# Fitting a minibinder to an AD domain-containing protein from Lichtheimia

A protein surface that mixes strands, loops and short helices poses an awkward chemical problem. Its polar groups need new hydrogen-bond partners when water is displaced, while its greasy patches need side chains of matching shape. Here that surface belongs to an AD domain-containing protein from Lichtheimia, possibly a single domain of it, and the partner is a 91-residue minibinder. All structures and binding effects described here are computed, not measured.

Target sequence: MDIGDASNRLGYHVRVTLKGKGQDQCGFLYTVDPMSGNVVLLDCDNTPPNARVIMHHAIASVHVDTERCLGVKTMDAILQRTSFVCDDPAWLKTRRDALIKYLEKHRVPFRQDENDPVIHVLGRARVEPPYVVTSVFCDNSIIGKRVQELVMKLG

Starting binder sequence: MSEEERERRERIREKRRAIEELVEEFRERDGLPYAELVGSDEEGEPYYIRLGNIEVIVFEEDIESFEEAFQYQMRAISLGREFLRRRRRRR

Predicted structure:
């Protein structure tokens, strides 16, 4: 199956055949990155379920099982129960403290609410655990990029 | 094996070591203490970057183009985590 056509099969269970000696990858087609062609599968046969990212270079073919399908809300609910962030409390505390120290040192306005692990930066950006570049959410692209740069400098 | 094959395998091993160093940085700086690179130097076998419940599959061609493979890995990791984060944080 053509990778371009795979985007019309979101939610269907697929078998992805890899180039070379790679083991076939099976799962529900969660998304296809329209820019790269990279594929994200949701493998529900594991406990907990896994998300698998297959780079487009690795894909030889995709076989769709048109009789197995999940809706987007079902897949979202499954993924919402699966943690993809670091669970180590000591590491998270150290990282959070480092972020706060960095923001204070550079006089960057921020807010933290009691019992909320999210750090709100510049009134517009949310920095969520584990406080890494991909944990920065902001609807203002200029502010978001600046906050991502701050988080990247924590090292 | 030919001299050309030996040199190619050594290039791949050097690039693999560089990627292993980046994975170690992921463990320390990106909150992924369980990050690992799994695979062999056998021709045709992919490498797997395991980030807990996220697995990124990297083909040999990606390793030979170190910067390109790194950008694909970072993009794939960011896309997967951002997608899941957006779904978990809708309120």
């Amino acid at each position: 199956m053509d990778i371009g056509d795979a985007s019309n099969r979101l939610g269907y269970h697929v078998r992805v055949t890899l180039k070379g000696k790679g083991q076939d990858q099976c799962g529900f087609l969660y998304t296809v990155d329209p820019m790269s062609g990279n594929v994200v599968l949701l493998d529900c046969d594991n406990t907990p379920p896994n998300a698998r990212v297959i780079m487009h270079h690795a894909i030889a073919s995709v076989h769709v099982d048109t009789e197995r399908c999940l809706g987007v809300k079902t897949m979202d609910a499954i993924l919402q129960r699966t943690s993809f962030v670091c669970d180590d409390p000591a590491w998270l505390k150290t990282r959070r403290d480092a972020l706060i120290k960095y923001l204070e040192k550079h006089r960057v306005p921020f807010r933290q609410d009691e019992n909320d692990p999210v750090i709100h930066v510049l009134g517009r950006a949310r920095v969520e655990p584990p406080y890494v570049v991909t944990s920065v959410f902001c609807d203002n692209s200029i502010i978001g990029k600046r906050v991502q740069e701050l988080v990247m400098k924590l090292g | 094996m030919s001299e050309e094959e030996r040199e190619r395998r050594e290039r791949i091993r050097e690039k693999r070591r560089a990627i292993e160093e980046l994975v170690e940085e992921f463990r320390e700086r990106d909150g992924l203490p369980y990050a690992e690179l799994v695979g062999s130097d056998e021709e045709g076998e992919p490498y797997y970057i395991r980030l807990g419940n996220i697995e990124v599959i990297v083909f040999e061609e990606d390793i030979e183009s170190f910067e390109e493979a790194f950008q694909y890995q970072m993009r794939a990791i960011s896309l997967g985590r951002e997608f899941l984060r957006r779904r978990r944080r809708r309120r």

Each variant is made from, and compared with, the best design so far, called the parent sequence. Mutations are always in the binder, which the model initially cannot place on the target with confidence.

## Glu55 to Met, Asp62 to Gln and Ala76 to Tyr

By the model's reckoning, this variant is a weaker binder than the parent sequence. The mutations fall in the binder's third strand and second helix, but neither design docks reliably, so contacts cannot explain the difference.

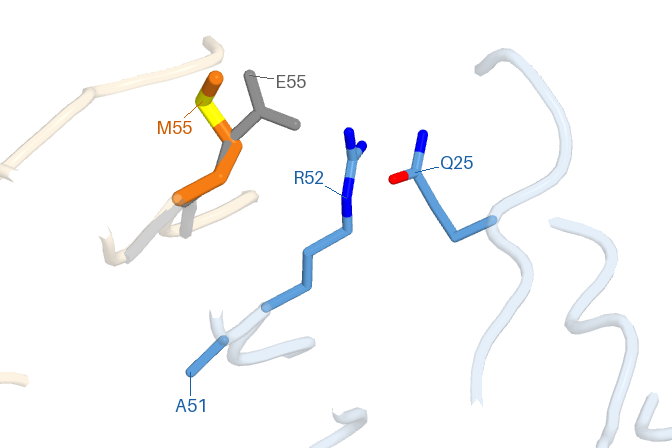
Glu55 to Met, with the old side chain in gray, the new one in orange, and target Gln25, Ala51 and Arg52 in blue. The close-ups each come from a single predicted structure, whose polar contacts are dashed; the description keeps to bonds found in a majority of the models.

## Asn53 to Leu, Phe59 to Asp and Glu68 to Lys

Together, these mutations seem to diminish predicted affinity. They alter the polarity of two loop positions and reverse a charge on the second helix. There is still no trustworthy complex to interpret, and the starting design remains the parent sequence.

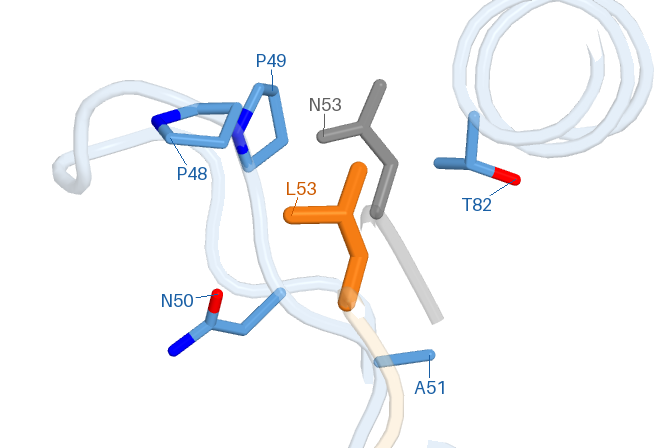
Asn53 to Leu near target Pro48, Pro49, Asn50 and Ala51, with the old binder laid onto the new pose.

## Val58 to Met

Carrying Val58 to Met, the binder is greatly improved in predicted binding. It now has a well-defined position on the target, with Met58, in its third strand, resting against target Met55. Methionine is longer and more flexible than valine, so it plausibly reaches a hydrophobic partner that valine cannot. This variant becomes the parent sequence.

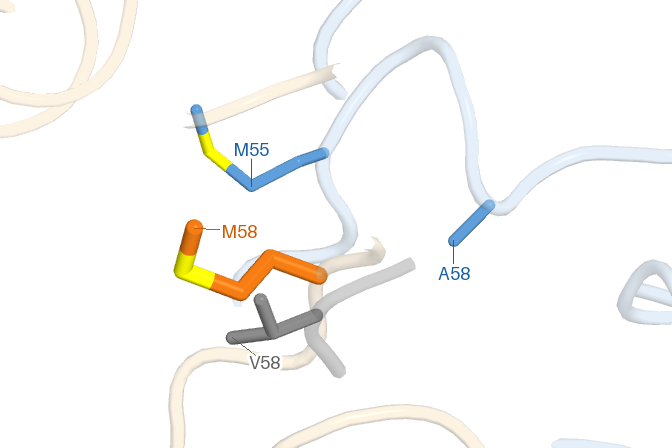
Val58 to Met beside target Met55 and Ala58.

## Asp62 to Ser

The model's output for Asp62 to Ser is impaired binding. In the binder's second helix, Asp62 lies against target Met55 and His57, hydrogen bonding to both the backbone and side chain of that histidine. Serine keeps the methionine contact and the side-chain bond, but loses the backbone bond and the packing against the histidine, and the pose shifts. It is probably too short to do aspartate's whole job.

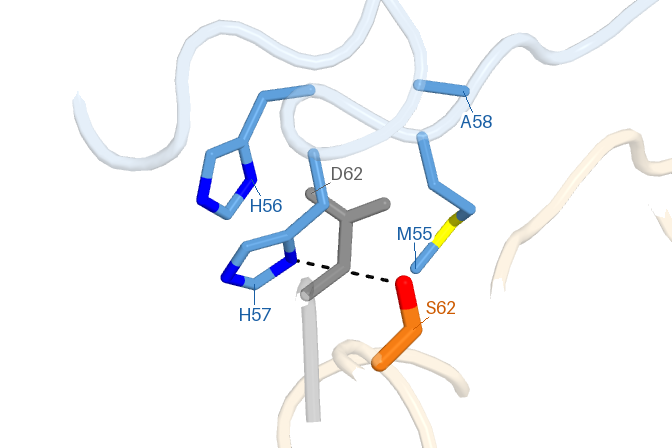
Asp62 to Ser with target Met55, His56, His57 and Ala58.

## Asn53 to Arg and Phe59 to Met

The model rates this variant a stronger binder than the parent sequence. Binder Asn53 bonds to the backbone of target Ala51 and Ser83 and touches target Val85. Arginine keeps the Ala51 link, adds hydrogen bonds to target Pro48, Pro49, Asn50 and Phe84, and lies against Pro48 and Phe84. Its long reach appears to suit these loops.

At binder position 59, methionine retains phenylalanine's contact with target Ala58 and trades target Lys19 for His57. The pose also shifts, and neither mutation can be credited alone. Both are carried forward.

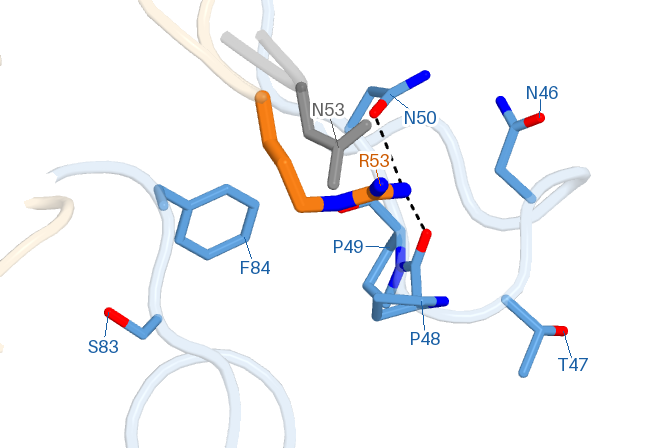
Asn53 to Arg near target Pro48, Pro49, Asn50 and Phe84, with the old binder laid onto the new pose.

## Glu45 to Lys and Gln71 to Ser

This pair appears to lower computed affinity. Binder Glu45, in a loop, meets target Gly20 and Lys21 and bonds to the latter's backbone. Binder Gln71, in the second helix, bonds to the backbone of target Thr134 and touches target Phe137. Neither replacement holds a lasting contact. Lysine may be unwelcome beside another lysine, and serine may fall short of the target, but their effects are not separated.

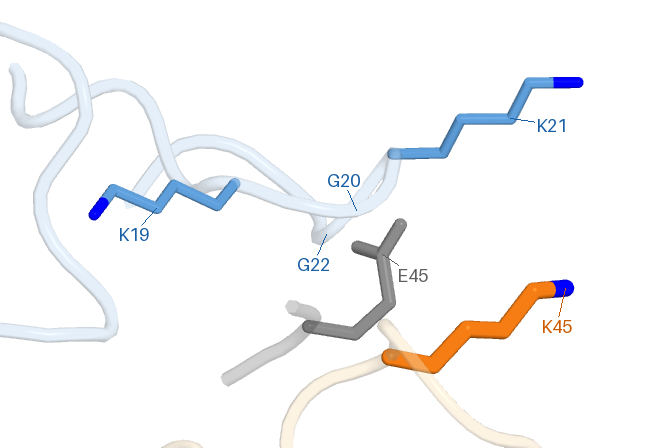
Glu45 to Lys beside target Lys19, Gly20, Lys21 and Gly22.

## Arg53 to Gly

With Arg53 to Gly, the binder is impaired in modelled binding relative to the parent sequence. Arginine's hydrogen-bond network disappears, leaving glycine just grazing target Ala51 and Phe84 in a shifted pose. This single mutation suggests that the side chain matters here, although glycine may also loosen the binder's loop.

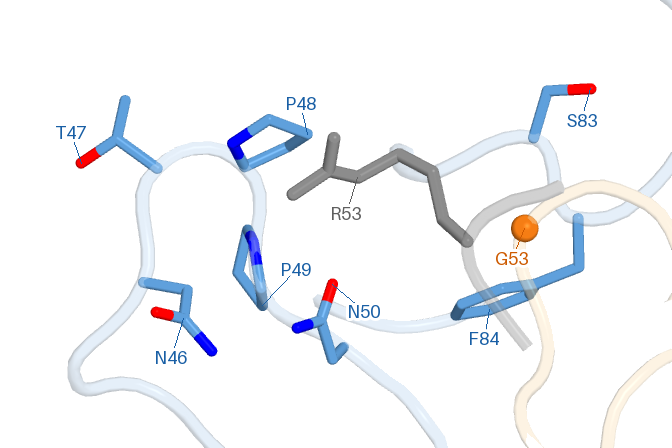
Arg53 to Gly with target Pro48, Pro49, Asn50 and Phe84.

## Arg90 to Tyr

For Arg90 to Tyr, the model reports essentially unaltered binding. The position is near the end of the binder's third helix, where neither residue steadily engages the target, which probably explains the tolerance. The parent sequence keeps its arginine.

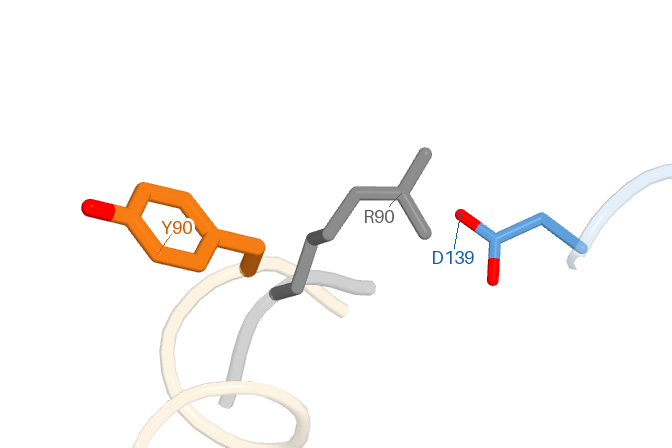
Arg90 to Tyr shown with target Asp139.

## Tyr34 to Glu, Gly80 to Ser and Arg81 to Lys

This variant is predicted to be a weaker binder than the parent sequence. Binder Arg81, in the third helix, hydrogen bonds with target Tyr30 and sits against it and target Val72. Lysine keeps the charge but none of these contacts, hinting that arginine's broad, flat guanidinium group matters.

In the binder's loops, Glu34 loses tyrosine's faint contact with target Val85 and Cys86, while position 80 stays peripheral. Any of the three mutations could contribute.

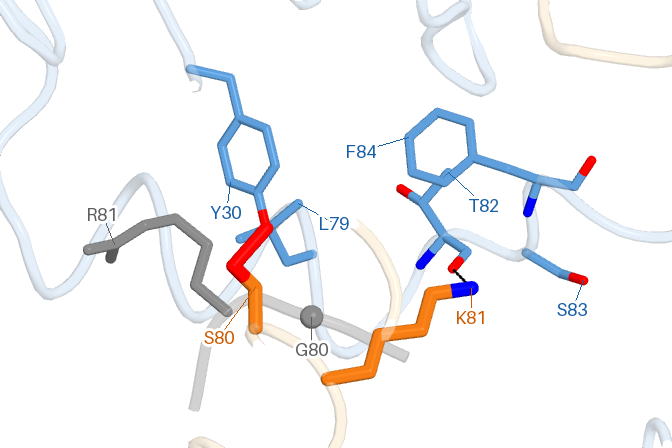
Arg81 to Lys and Gly80 to Ser near target Tyr30 and Leu79, with the old binder laid onto the new pose.

## Ile57 to Thr

Ile57 to Thr seems to reduce predicted affinity. This third-strand residue pairs its backbone with target Val53 and Met55, while its side chain nestles against target Leu18, Gln25 and Ile54. Threonine preserves the pairing, still touches the leucine and isoleucine, and even hydrogen bonds to the glutamine. That bond apparently does not compensate for putting a smaller, more polar group on a greasy patch.

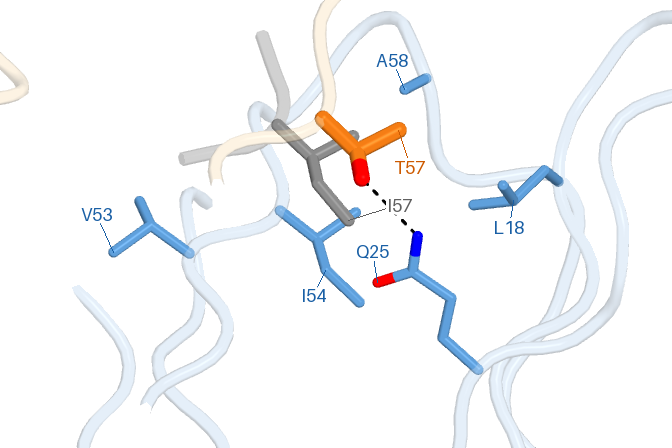
Ile57 to Thr among target Leu18, Gln25, Val53 and Ile54.

## Arg29 to Leu, Tyr48 to Trp and Ile57 to Trp

Carrying these mutations, the binder is severely impaired in predicted binding. In its first helix, Leu29 keeps arginine's contact with target Val133 but loses target Met152. In its second strand, Trp48 gives up tyrosine's contact with target Leu18. Binder Trp57 retains isoleucine's partners, while binder Arg53 loses bonds to target Pro48 and Asn50. Two bulky rings may crowd the region around target Leu18, though no mutation is isolated.

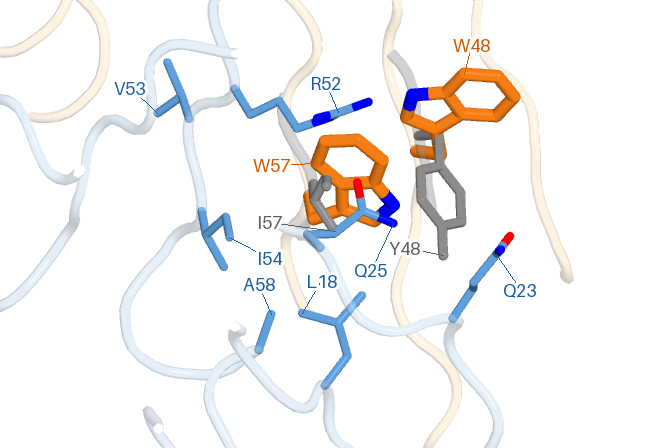
Ile57 to Trp and Tyr48 to Trp with target Leu18, Gln23, Gln25 and Ile54.

## Asp62 to Pro

The computed result for Asp62 to Pro is much poorer binding, and the binder can no longer be placed reliably. Proline cannot reproduce aspartate's hydrogen bonds to target His57, and its ring may distort the second helix. That added disruption could explain why it fares worse than serine did.

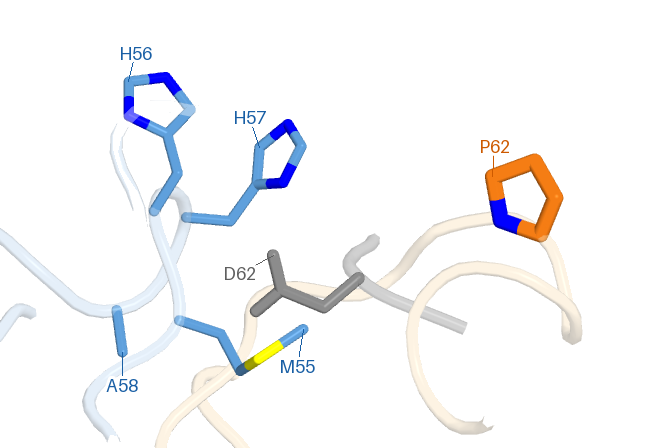
Asp62 to Pro near target Met55 and His57, with the variant laid onto the earlier design's pose.

## Glu7 to Arg, Phe70 to Tyr and Ile77 to Asn

By the model's estimate, this variant binds more strongly than the parent sequence. Binder position 7 has no steady contact before or after, and position 70 loses a glancing one with target Val53. At binder position 77, isoleucine's packing against target Val40 and Phe84 gives way to light contacts with target Ala51, Leu79, Gln80 and Ser83.

These local changes do not explain the gain. It may come from the shifted pose, in which binder Tyr48 bonds to the backbone of target Gln23 and binder Glu55 replaces Arg53 in bonding to target Asn50. All three mutations enter the parent sequence.

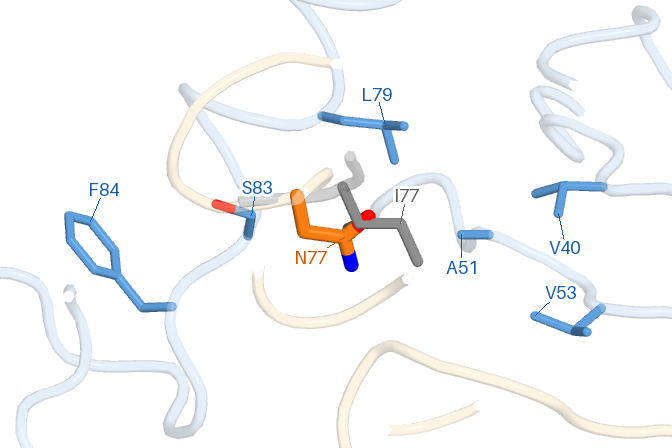
Ile77 to Asn with target Val40, Ala51, Leu79, Ser83 and Phe84.

## Met59 to Tyr and Arg75 to His

These mutations seem to cut modelled affinity sharply. Binder Tyr59 still touches target Ala58, but leaves target His57 and bonds to the backbone of target Gly20 and Lys21. The pose shifts, and binder Glu45 loses contacts with that same loop. In the binder's second helix, His75 loses arginine's salt bridge to target Glu128 and its packing against target Phe137. Either change could be costly.

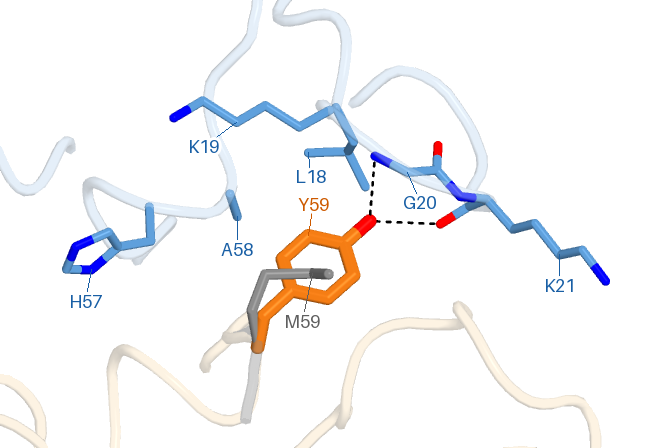
Met59 to Tyr with target Gly20, Lys21, His57 and Ala58.

## Arg75 to Asn and Ala76 to Val

With this pair, the binder is about unchanged in predicted binding. Binder Asn75 also loses target Glu128 and Phe137, but removes a positive charge close to target Arg126. Binder Val76 settles against target Tyr30, which alanine only brushes. Gains may offset losses, or the salt bridge may matter little, which would point toward Tyr59 as the previous variant's problem. Neither mutation is kept.

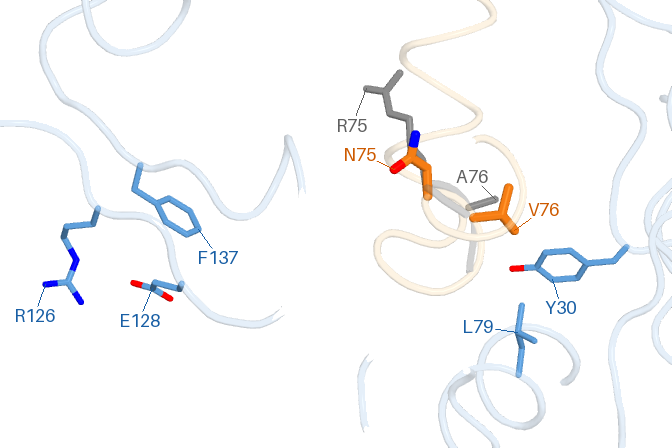
Arg75 to Asn and Ala76 to Val with target Tyr30, Arg126, Glu128 and Phe137.

## The resulting design

The best design overall combines Glu7 to Arg, Asn53 to Arg, Val58 to Met, Phe59 to Met, Phe70 to Tyr and Ile77 to Asn. It has a confidently modelled interface and is predicted to bind far better than the starting design.

Final binder sequence: MSEEERRRRERIREKRRAIEELVEEFRERDGLPYAELVGSDEEGEPYYIRLGRIEVIMMEEDIESFEEAYQYQMRANSLGREFLRRRRRRR

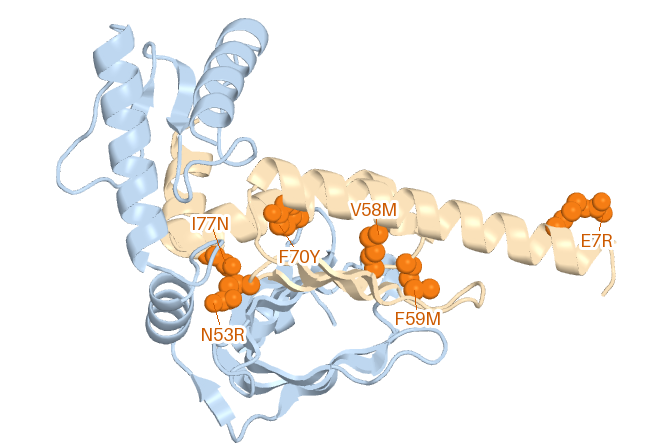
The final complex, with the target in pale blue, the binder in pale orange and side chains that differ from the start as orange spheres.

## What this target wants from a binder

The predictions favor a paired strand supported by hydrophobic side chains. The backbones of binder Glu55 and Ile57 bond along target Ala51, Val53 and Met55. Binder Met58, the clearest single gain, covers target Met55, while position 57 prefers nonpolar isoleucine to threonine against target Leu18 and Ile54.

Around that core, the model favors polar side chains with enough reach: binder Asp62 at target His57, and binder Arg53 beside target Pro48. With less certainty, because the evidence comes from combined mutations, it also favors binder Glu45 at target Lys21, binder Tyr48 at target Leu18, binder Met59 at target His57 and Ala58, and binder Arg81 at target Tyr30. Binder position 90 appears tolerant, and the salt bridge from position 75 can be lost, at least alongside Val76.

The predictions argue against serine or proline at binder position 62, glycine at 53 and threonine at 57, and more tentatively against paired tryptophans at 48 and 57 or tyrosine at 59. On this surface, a new hydrogen bond does not by itself improve predicted binding, so weigh it against the packing it replaces.